Fitting a nanobody to a helical face of a Pseudomonas chemotaxis protein

A surface that mixes oily and polar side chains poses an awkward problem: a binder has to cover the hydrophobic groups while giving new partners to any polar groups it takes out of water. This site, on a chemotaxis protein from the Pseudomonas syringae group (possibly one domain of it), was mostly helical, with methionine and leucine lying among glutamine, serine and glutamate.

Target sequence: MEVNLSSEGKAAASSSSRDADIEQSGLPASVQKILKGIRELQRKIEETMDQLQKVLNDQSLDPEERRTKAAALQTVLSTLQAQVSNSTADLSSLMNSLKSSDSDKTKAGMLVLAKM

Starting nanobody: EVQLVESGGGLVQPGGSLRLSCAASGRLILLYLMAWYRQAPGKGRELVAGINLYNRTDYADSVKGRFTISRDNAKNTLYLQMNSLRPEDTAVYYCAATNSRKSRGLTVDESDYDYWGQGTLVTVSS

In silico complex, binder last:
């Protein structure tokens, strides 16, 4: 637990520890906000995928109930996936308008890839 | 078990465009890491483009800016839009999938894809 530089509170540290790499990246605050938003969308996708897989594998549901629940989760998941694409486009547009370096653009891309 | 069937290949002149489709049945493609591969005569199979669960895309350097991978979850179909085609793009194009969250980032190694279509031929010639 180290050295995320020891100067934050416990509740904030929990949140900061999740995104500490973004916060320590040196990227502009506006870029950091979009990156954190993309990560939140990625977490929601993971949660929705888990729910969808549980529904698809739940043999206690009758076939129509399973289909109806799965379709609803599929719609949510598709919406979240589109939101990631839109936020990724917003990130690219923002960094172009800020005239960000290629190094900073690569760093931003890696920050959303690396969070698994 | 997912089954993949590619279509949309054909003969096209240099500079032309084609859109390949990969229709999936049996399972929802949004559960899968998906990719397009291609194999030119006498060559090994190579990655063309991949798309992950977060709609993150990756492309071979040779096709960047010309090809676009996408999917339509409602139609359970993966697409490859190919623009500005060149003779070097001539190959059999394959759709591939793996039911794995091993890599949330991008594609995985070719050997990690469990499901493959039979391919669709794209010929780019004058």
């Amino acid at each position: 637990m180290e050295v995320n530089l020891s100067s934050e509170g416990k509740a904030a540290a929990s949140s900061s520890s999740r995104d500490a790499d973004i916060e320590q990246s040196g990227l502009p605050a506006s870029v950091q906000k979009i990156l954190k938003g993309i990560r939140e969308l990625q977490r929601k996708i993971e949660e929705t995928m888990d729910q969808l897989q549980k529904v698809l594998n739940d043999q206690s549901l009758d076939p129509e109930e399973r289909r109806t629940k799965a379709a609803a989760l599929q719609t949510v998941l598709s919406t979240l996936q589109a939101q990631v694409s839109n936020s990724t486009a917003d990130l690219s547009s923002l960094m172009n308008s800020l005239k960000s370096s290629d190094s900073d653009k690569t760093k931003a891309g890696m920050l959303v890839l690396a969070k698994m | 078990e997912v089954q993949l069937v590619e279509s949309g290949g054909g003969l096209v002149q240099p500079g032309g465009s084609l859109r390949l489709s990969c229709a999936a049945s049996g399972r929802l493609i949004l559960l899968y890491l998906m990719a397009w591969y291609r194999q030119a005569p006498g060559k090994g199979r190579e990655l063309v483009a991949g798309i992950n669960l977060y709609n993150r895309t990756d492309y071979a350097d040779s096709v960047k800016g010309r090809f676009t991978i996408s999917r339509d979850n409602a139609k359970n179909t993966l697409y490859l839009q190919m623009n500005s085609l060149r003779p070097e793009d001539t190959a059999v194009y394959y759709c591939a999938a793996t039911n794995s969250r091993k890599s949330r980032g991008l594609t995985v190694d070719e050997s990690d894809y469990d499901y493959w279509g039979q391919g669709t031929l794209v010929t780019v010639s004058s």

All structures and shifts in binding described here were computed, not measured. Numbering runs sequentially along each chain rather than by an antibody scheme. At each step, a script changed the parent sequence, meaning the best design up to that point.

1. Y54W with R104Q made the nanobody far less likely to bind, by the model. In CDR2, Y54 had rested against target Q42, I45 and E46 and hydrogen-bonded to that glutamate, which also formed a salt bridge with CDR3's R104. The variant had no reliable placement. Replacing both partners of target E46 may have been costly, but neither change was isolated.

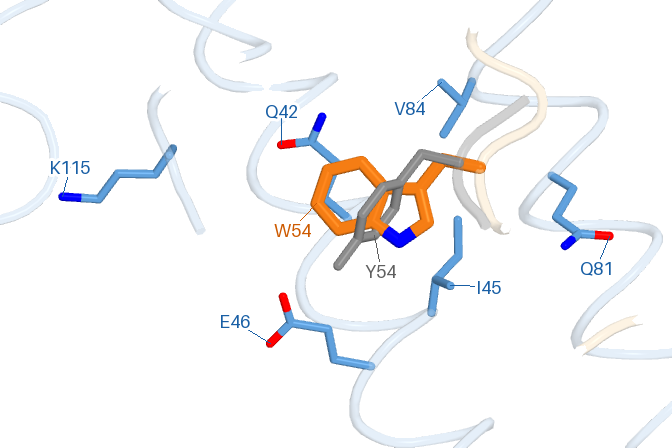
Y54W overlaid on the parent pose near target Q42, I45 and E46, with the old side chain gray, the new one orange and target residues blue. In every panel, a dashed line is a polar contact in that particular model; the text counts only contacts that most of the models share.

2. L30T and L31F, in CDR1, raised computed binding. T30 kept the leucine's contacts with target Q74 and L77 and added a hydrogen bond to the former. F31 still covered target M49 and Q53 but also reached target L52 and L56. Either the new bond or the broader hydrophobic contact could have helped, and both changes entered the parent sequence.

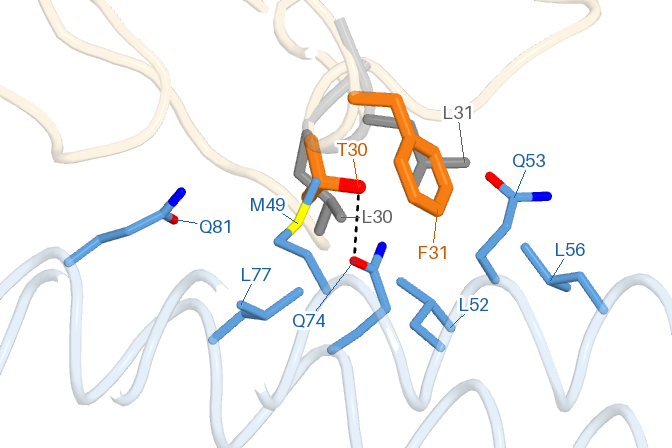
L30T and L31F beside target M49, L52, Q53, L56, Q74 and L77.

3. With L53W, computed binding fell sharply. The leucine had lain against target M49 while its backbone hydrogen-bonded to target Q81. No convincing complex emerged with tryptophan, which suggested that its double ring was too bulky for this spot.

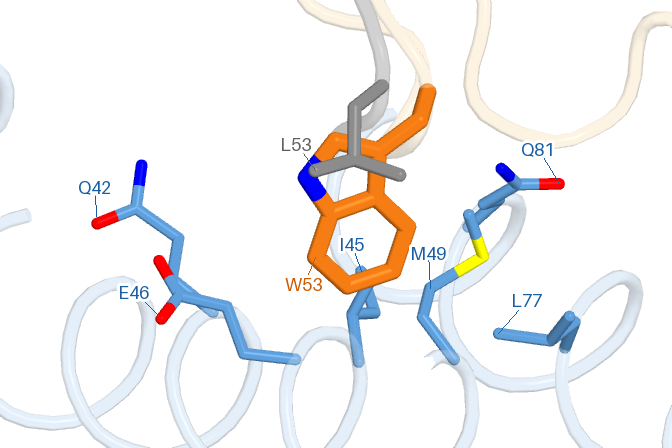
L53W superimposed on the parent pose, near target I45, M49 and Q81.

4. F31M, R101I and L106M together sent computed binding far down. M31 retained target M49, L52 and L56 but traded target Q53 for Q74. Binder position 101 only grazed target Q53 either way, and position 106 lost a faint touch on target L113. These modest differences did not explain so large a drop.

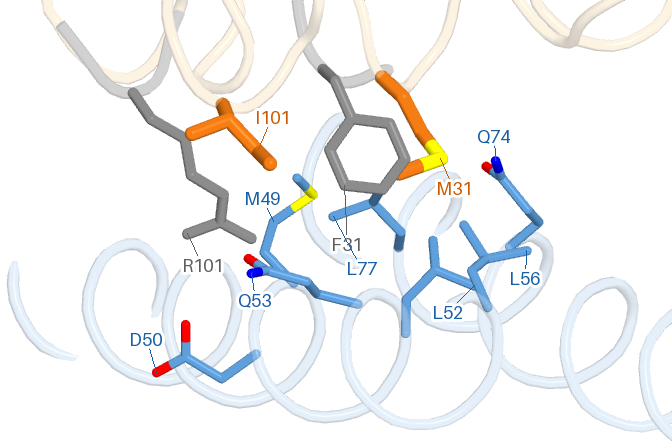
F31M and R101I with target M49, D50, L52 and Q53.

5. A variant carrying T30F, Y54R and R56L was much less likely to bind, by the model. Previously, T30 had hydrogen-bonded to target Q74, Y54 had done so to target E46, and R56 had leaned on target V84. The variant could not be placed with confidence, so this step did not reveal which change did the harm.

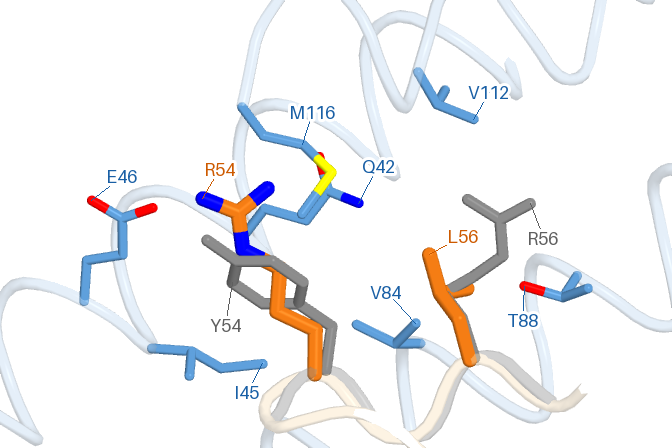
Y54R and R56L laid over the parent pose, near target E46, V84 and V112.

6. Computed binding went up with K102S, S103A and Y113F, all in CDR3. None of these positions held a steady target contact before or after, and binder T30 even lost its hydrogen bond to target Q74. The contacts left the gain unexplained, although an effect on loop shape was conceivable. All three were carried forward.

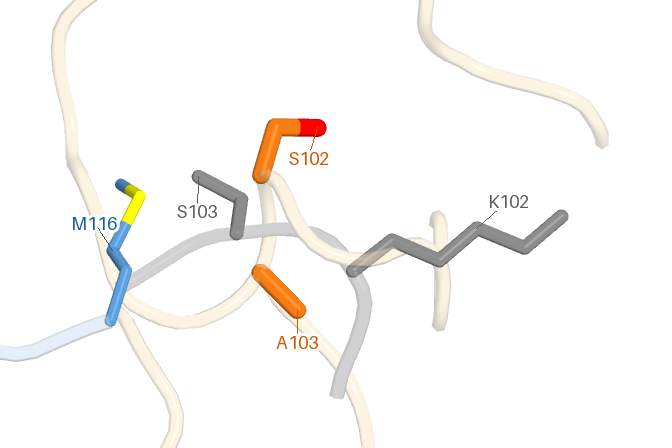
K102S and S103A near target M116, with the earlier binder overlaid on the new pose.

7. R104H lowered computed binding. Arginine had paired with target E46 and lain against target M116, whereas histidine merely brushed target A114, K115 and M116. Shorter and mostly uncharged, it probably could not replace the salt bridge. New contacts from binder N52 and A103 to target M116 were apparently too little compensation.

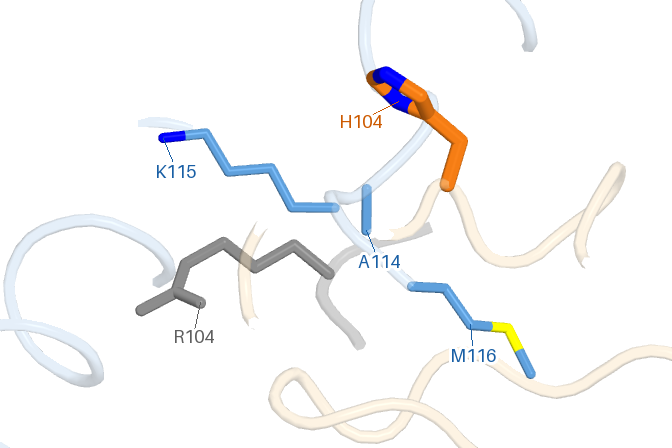
R104H by target A114, K115 and M116, with the earlier binder overlaid on the new pose.

8. After T30R and T107V, the model rated the nanobody far less likely to bind. T30 had hydrogen-bonded to target Q81 in this comparison, while T107 had no lasting contact. The variant's position was uncertain, but a long, charged arginine at the interface seemed the likelier culprit.

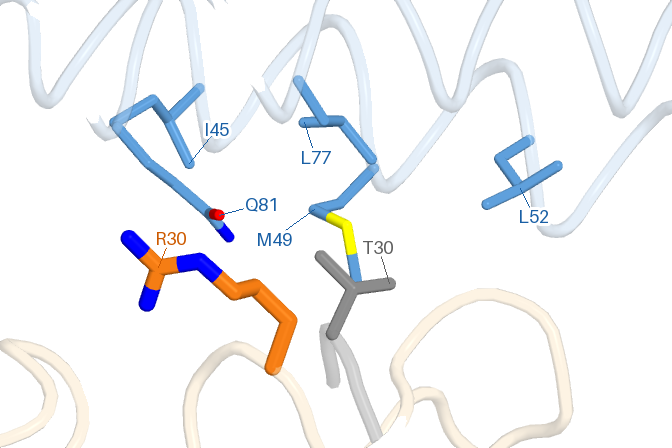
T30R among target M49, L52, L77 and Q81.

9. R56L alone increased computed binding and joined the parent sequence. Arginine had contacted target L113; leucine kept that contact and added target V84 and V112. A nonpolar side chain plausibly suited this hydrophobic cluster better than a charged one. In hindsight, the loss in step 5 probably came from the accompanying changes.

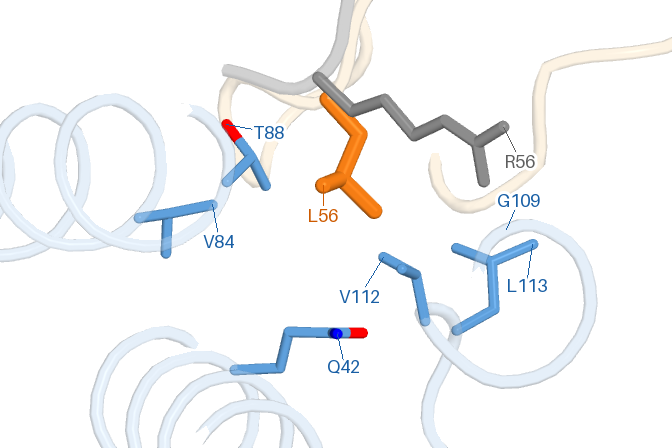
R56L facing target V84, T88, V112 and L113.

10. The pair L28P and T30N brought computed binding down. P28 still touched target Q74, and N30 kept target L77 while adding hydrogen bonds to target S78 and Q81. Extra hydrogen bonds need not pay off, since polar groups must first shed water. That cost, or proline's restriction of the backbone, may have been responsible.

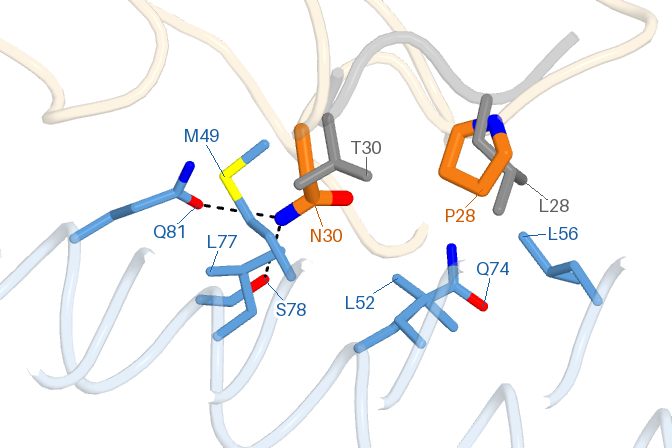
T30N and L28P alongside target Q74, L77, S78 and Q81.

11. Combining L53I, Y54H and N55Y cut computed binding steeply. I53 and H54 reproduced their predecessors' contacts. N55, however, had hydrogen-bonded to target S85 and the backbone of target Q81, and tyrosine gave up both bonds, though it still bonded to that glutamine in another way. This cast suspicion on N55Y without isolating it.

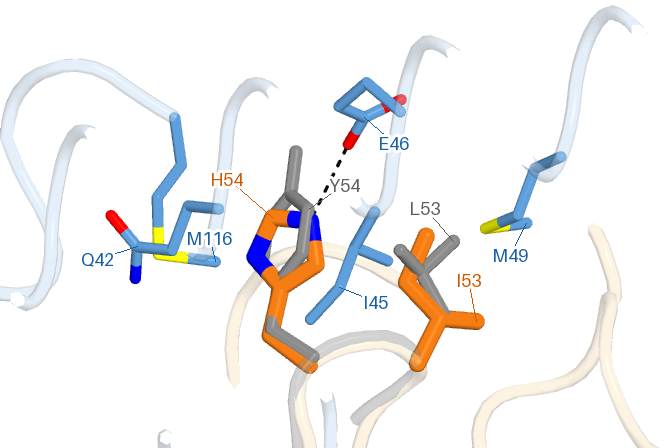
Y54H and L53I against target Q42, I45, E46 and M49.

12. D109K left computed binding essentially unchanged. Neither aspartate nor lysine made a persistent target contact from this CDR3 position, which probably explained why reversing the charge mattered so little. The parent sequence kept D109.

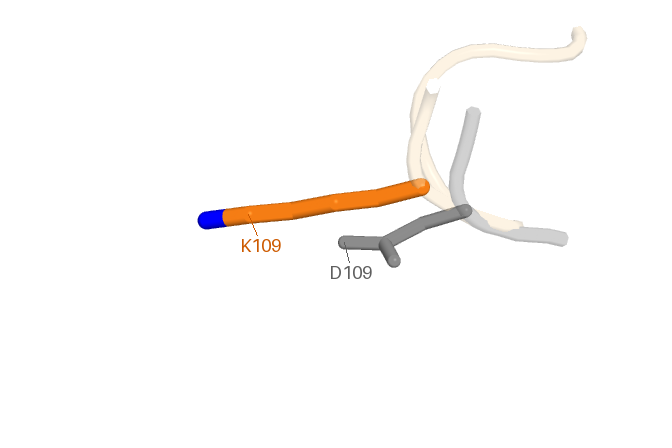
D109K, with no target residue near enough to draw.

13. With L53I alone, the nanobody was about as likely to bind as before, by the model. Isoleucine preserved the contact with target M49 and the backbone hydrogen bond to target Q81, as might be expected from its similar size and chemistry. Leucine stayed, and the loss in step 11 now pointed more toward Y54H or N55Y.

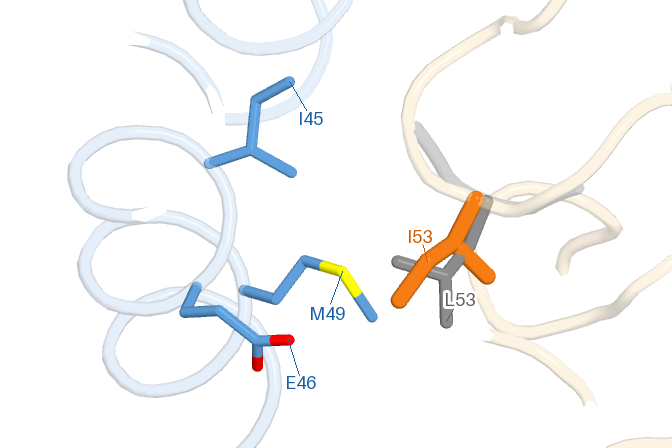
L53I next to target I45, E46 and M49.

14. F31M, N52F and N55Y produced a large fall in computed binding. In the parent sequence, F31 had covered the patch around target M49, N52 had skimmed target L113, and N55 had bonded to target Q81 and S85. No dependable binding geometry remained. F31M and N55Y had each appeared in an earlier large loss, but never alone.

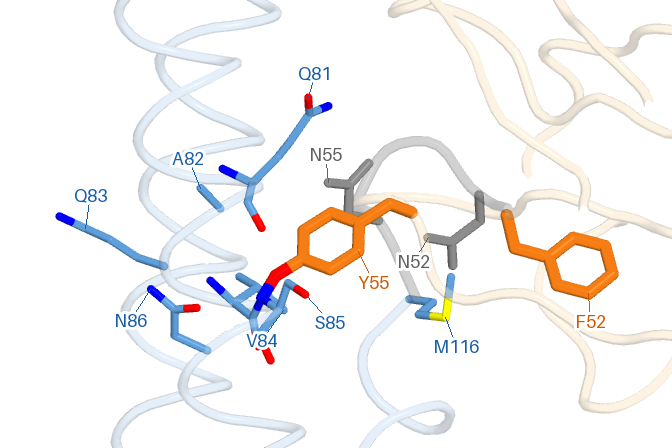
N55Y and N52F near target Q81, V84, S85 and M116.

15. Computed binding dropped heavily with F31L, N55G and L56Y. L31 held target M49 and L52 but lost target Q53 and L56. Glycine retained none of the asparagine's contacts, and Y56 kept target V84 while losing target V112 and L113. Both hydrogen bonding and hydrophobic coverage had thinned, and either could have mattered.

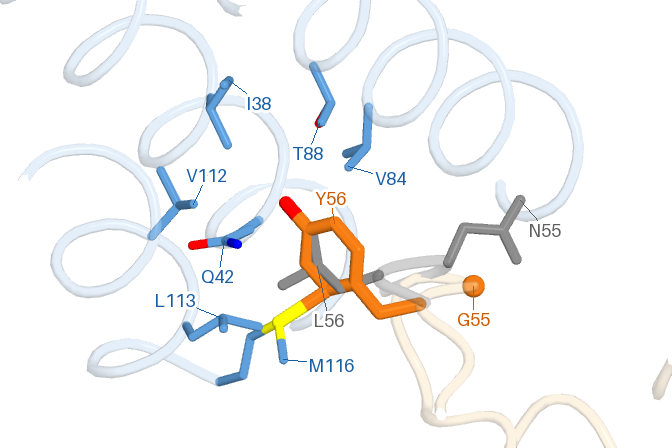
L56Y and N55G with target V84, T88, V112 and L113.

16. The CDR2 changes N52M, L53H and Y54H made binding far less likely, by the model. L53 had sat on target M49 and Y54 had spanned target Q42, I45, E46 and M116, while N52 was peripheral. The variant found no clear docking arrangement. A polar ring in place of binder L53 was one possible cause.

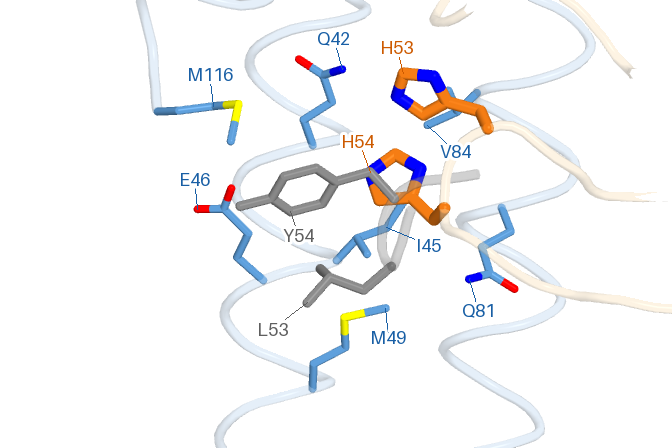
Y54H and L53H beside target I45, E46, M49 and Q81.

17. F31K, L53Q and Y54S greatly reduced computed binding. K31 touched target L52 and hydrogen-bonded to target Q53 but lost target M49 and L56. Binder Q53 kept the leucine's contacts, whereas S54 made only glancing ones and lost the bond to target E46. The nanobody also shifted, perhaps because both aromatic rings were gone.

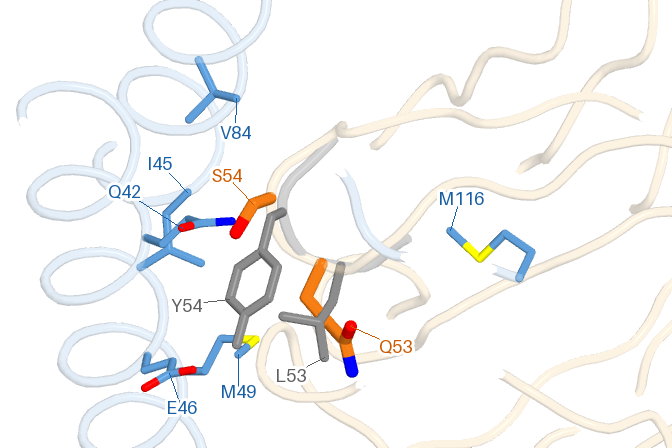
Y54S and L53Q near target Q42, I45, E46 and M49.

18. Under T30L and F31L, computed binding held roughly level, and the parent sequence was retained. T30 had touched target L77 and F31 the patch around target M49, yet neither restored leucine made steady contact; meanwhile, binder R104 added packing against target E46. The contacts did not readily explain this tie, which suggested that the benefit of step 2 depended on the surrounding sequence.

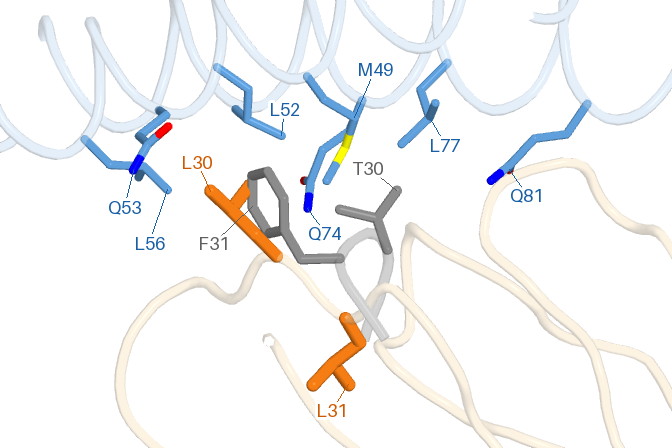
F31L and T30L by target M49, L52, Q53, Q74 and L77.

The best design overall came from step 9 and carried L30T, L31F, R56L, K102S, S103A and Y113F. By the model, it was far more likely to bind than the starting nanobody, and its interface was predicted with confidence.

Final sequence: EVQLVESGGGLVQPGGSLRLSCAASGRLITFYLMAWYRQAPGKGRELVAGINLYNLTDYADSVKGRFTISRDNAKNTLYLQMNSLRPEDTAVYYCAATNSRSARGLTVDESDFDYWGQGTLVTVSS

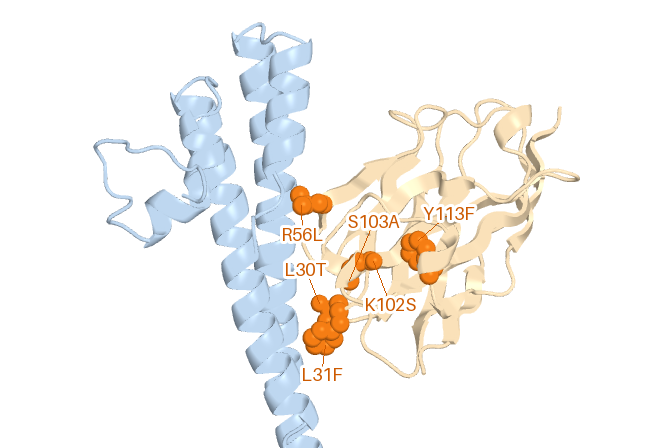
The whole final complex, with the target pale blue, the binder pale orange and side chains that differ from the start as orange spheres.

For this target, the predictions favored an interface centered on CDR2. Binder position 53 suited a medium aliphatic side chain, leucine or isoleucine, against target M49. Tyrosine at 54 combined broad packing with a hydrogen bond to target E46, and asparagine at 55 linked target Q81 and S85. Every variant replacing either fared much worse, though always alongside other changes. Leucine at 56, against target V84, V112 and L113, gave the only gain traceable to a single change.

Around that core, the predictions favored arginine at binder position 104, paired with target E46. Threonine at 30 and phenylalanine at 31 covered target L77 and the M49 patch, although two leucines did about as well in the final background. Framework N73 hydrogen-bonded to target Q74, S78 and Q81 but was never varied. The clearest things to avoid were tryptophan at binder position 53 and histidine at 104, followed, less certainly, by bulky phenylalanine or arginine at 30 and the loss of Y54 or N55.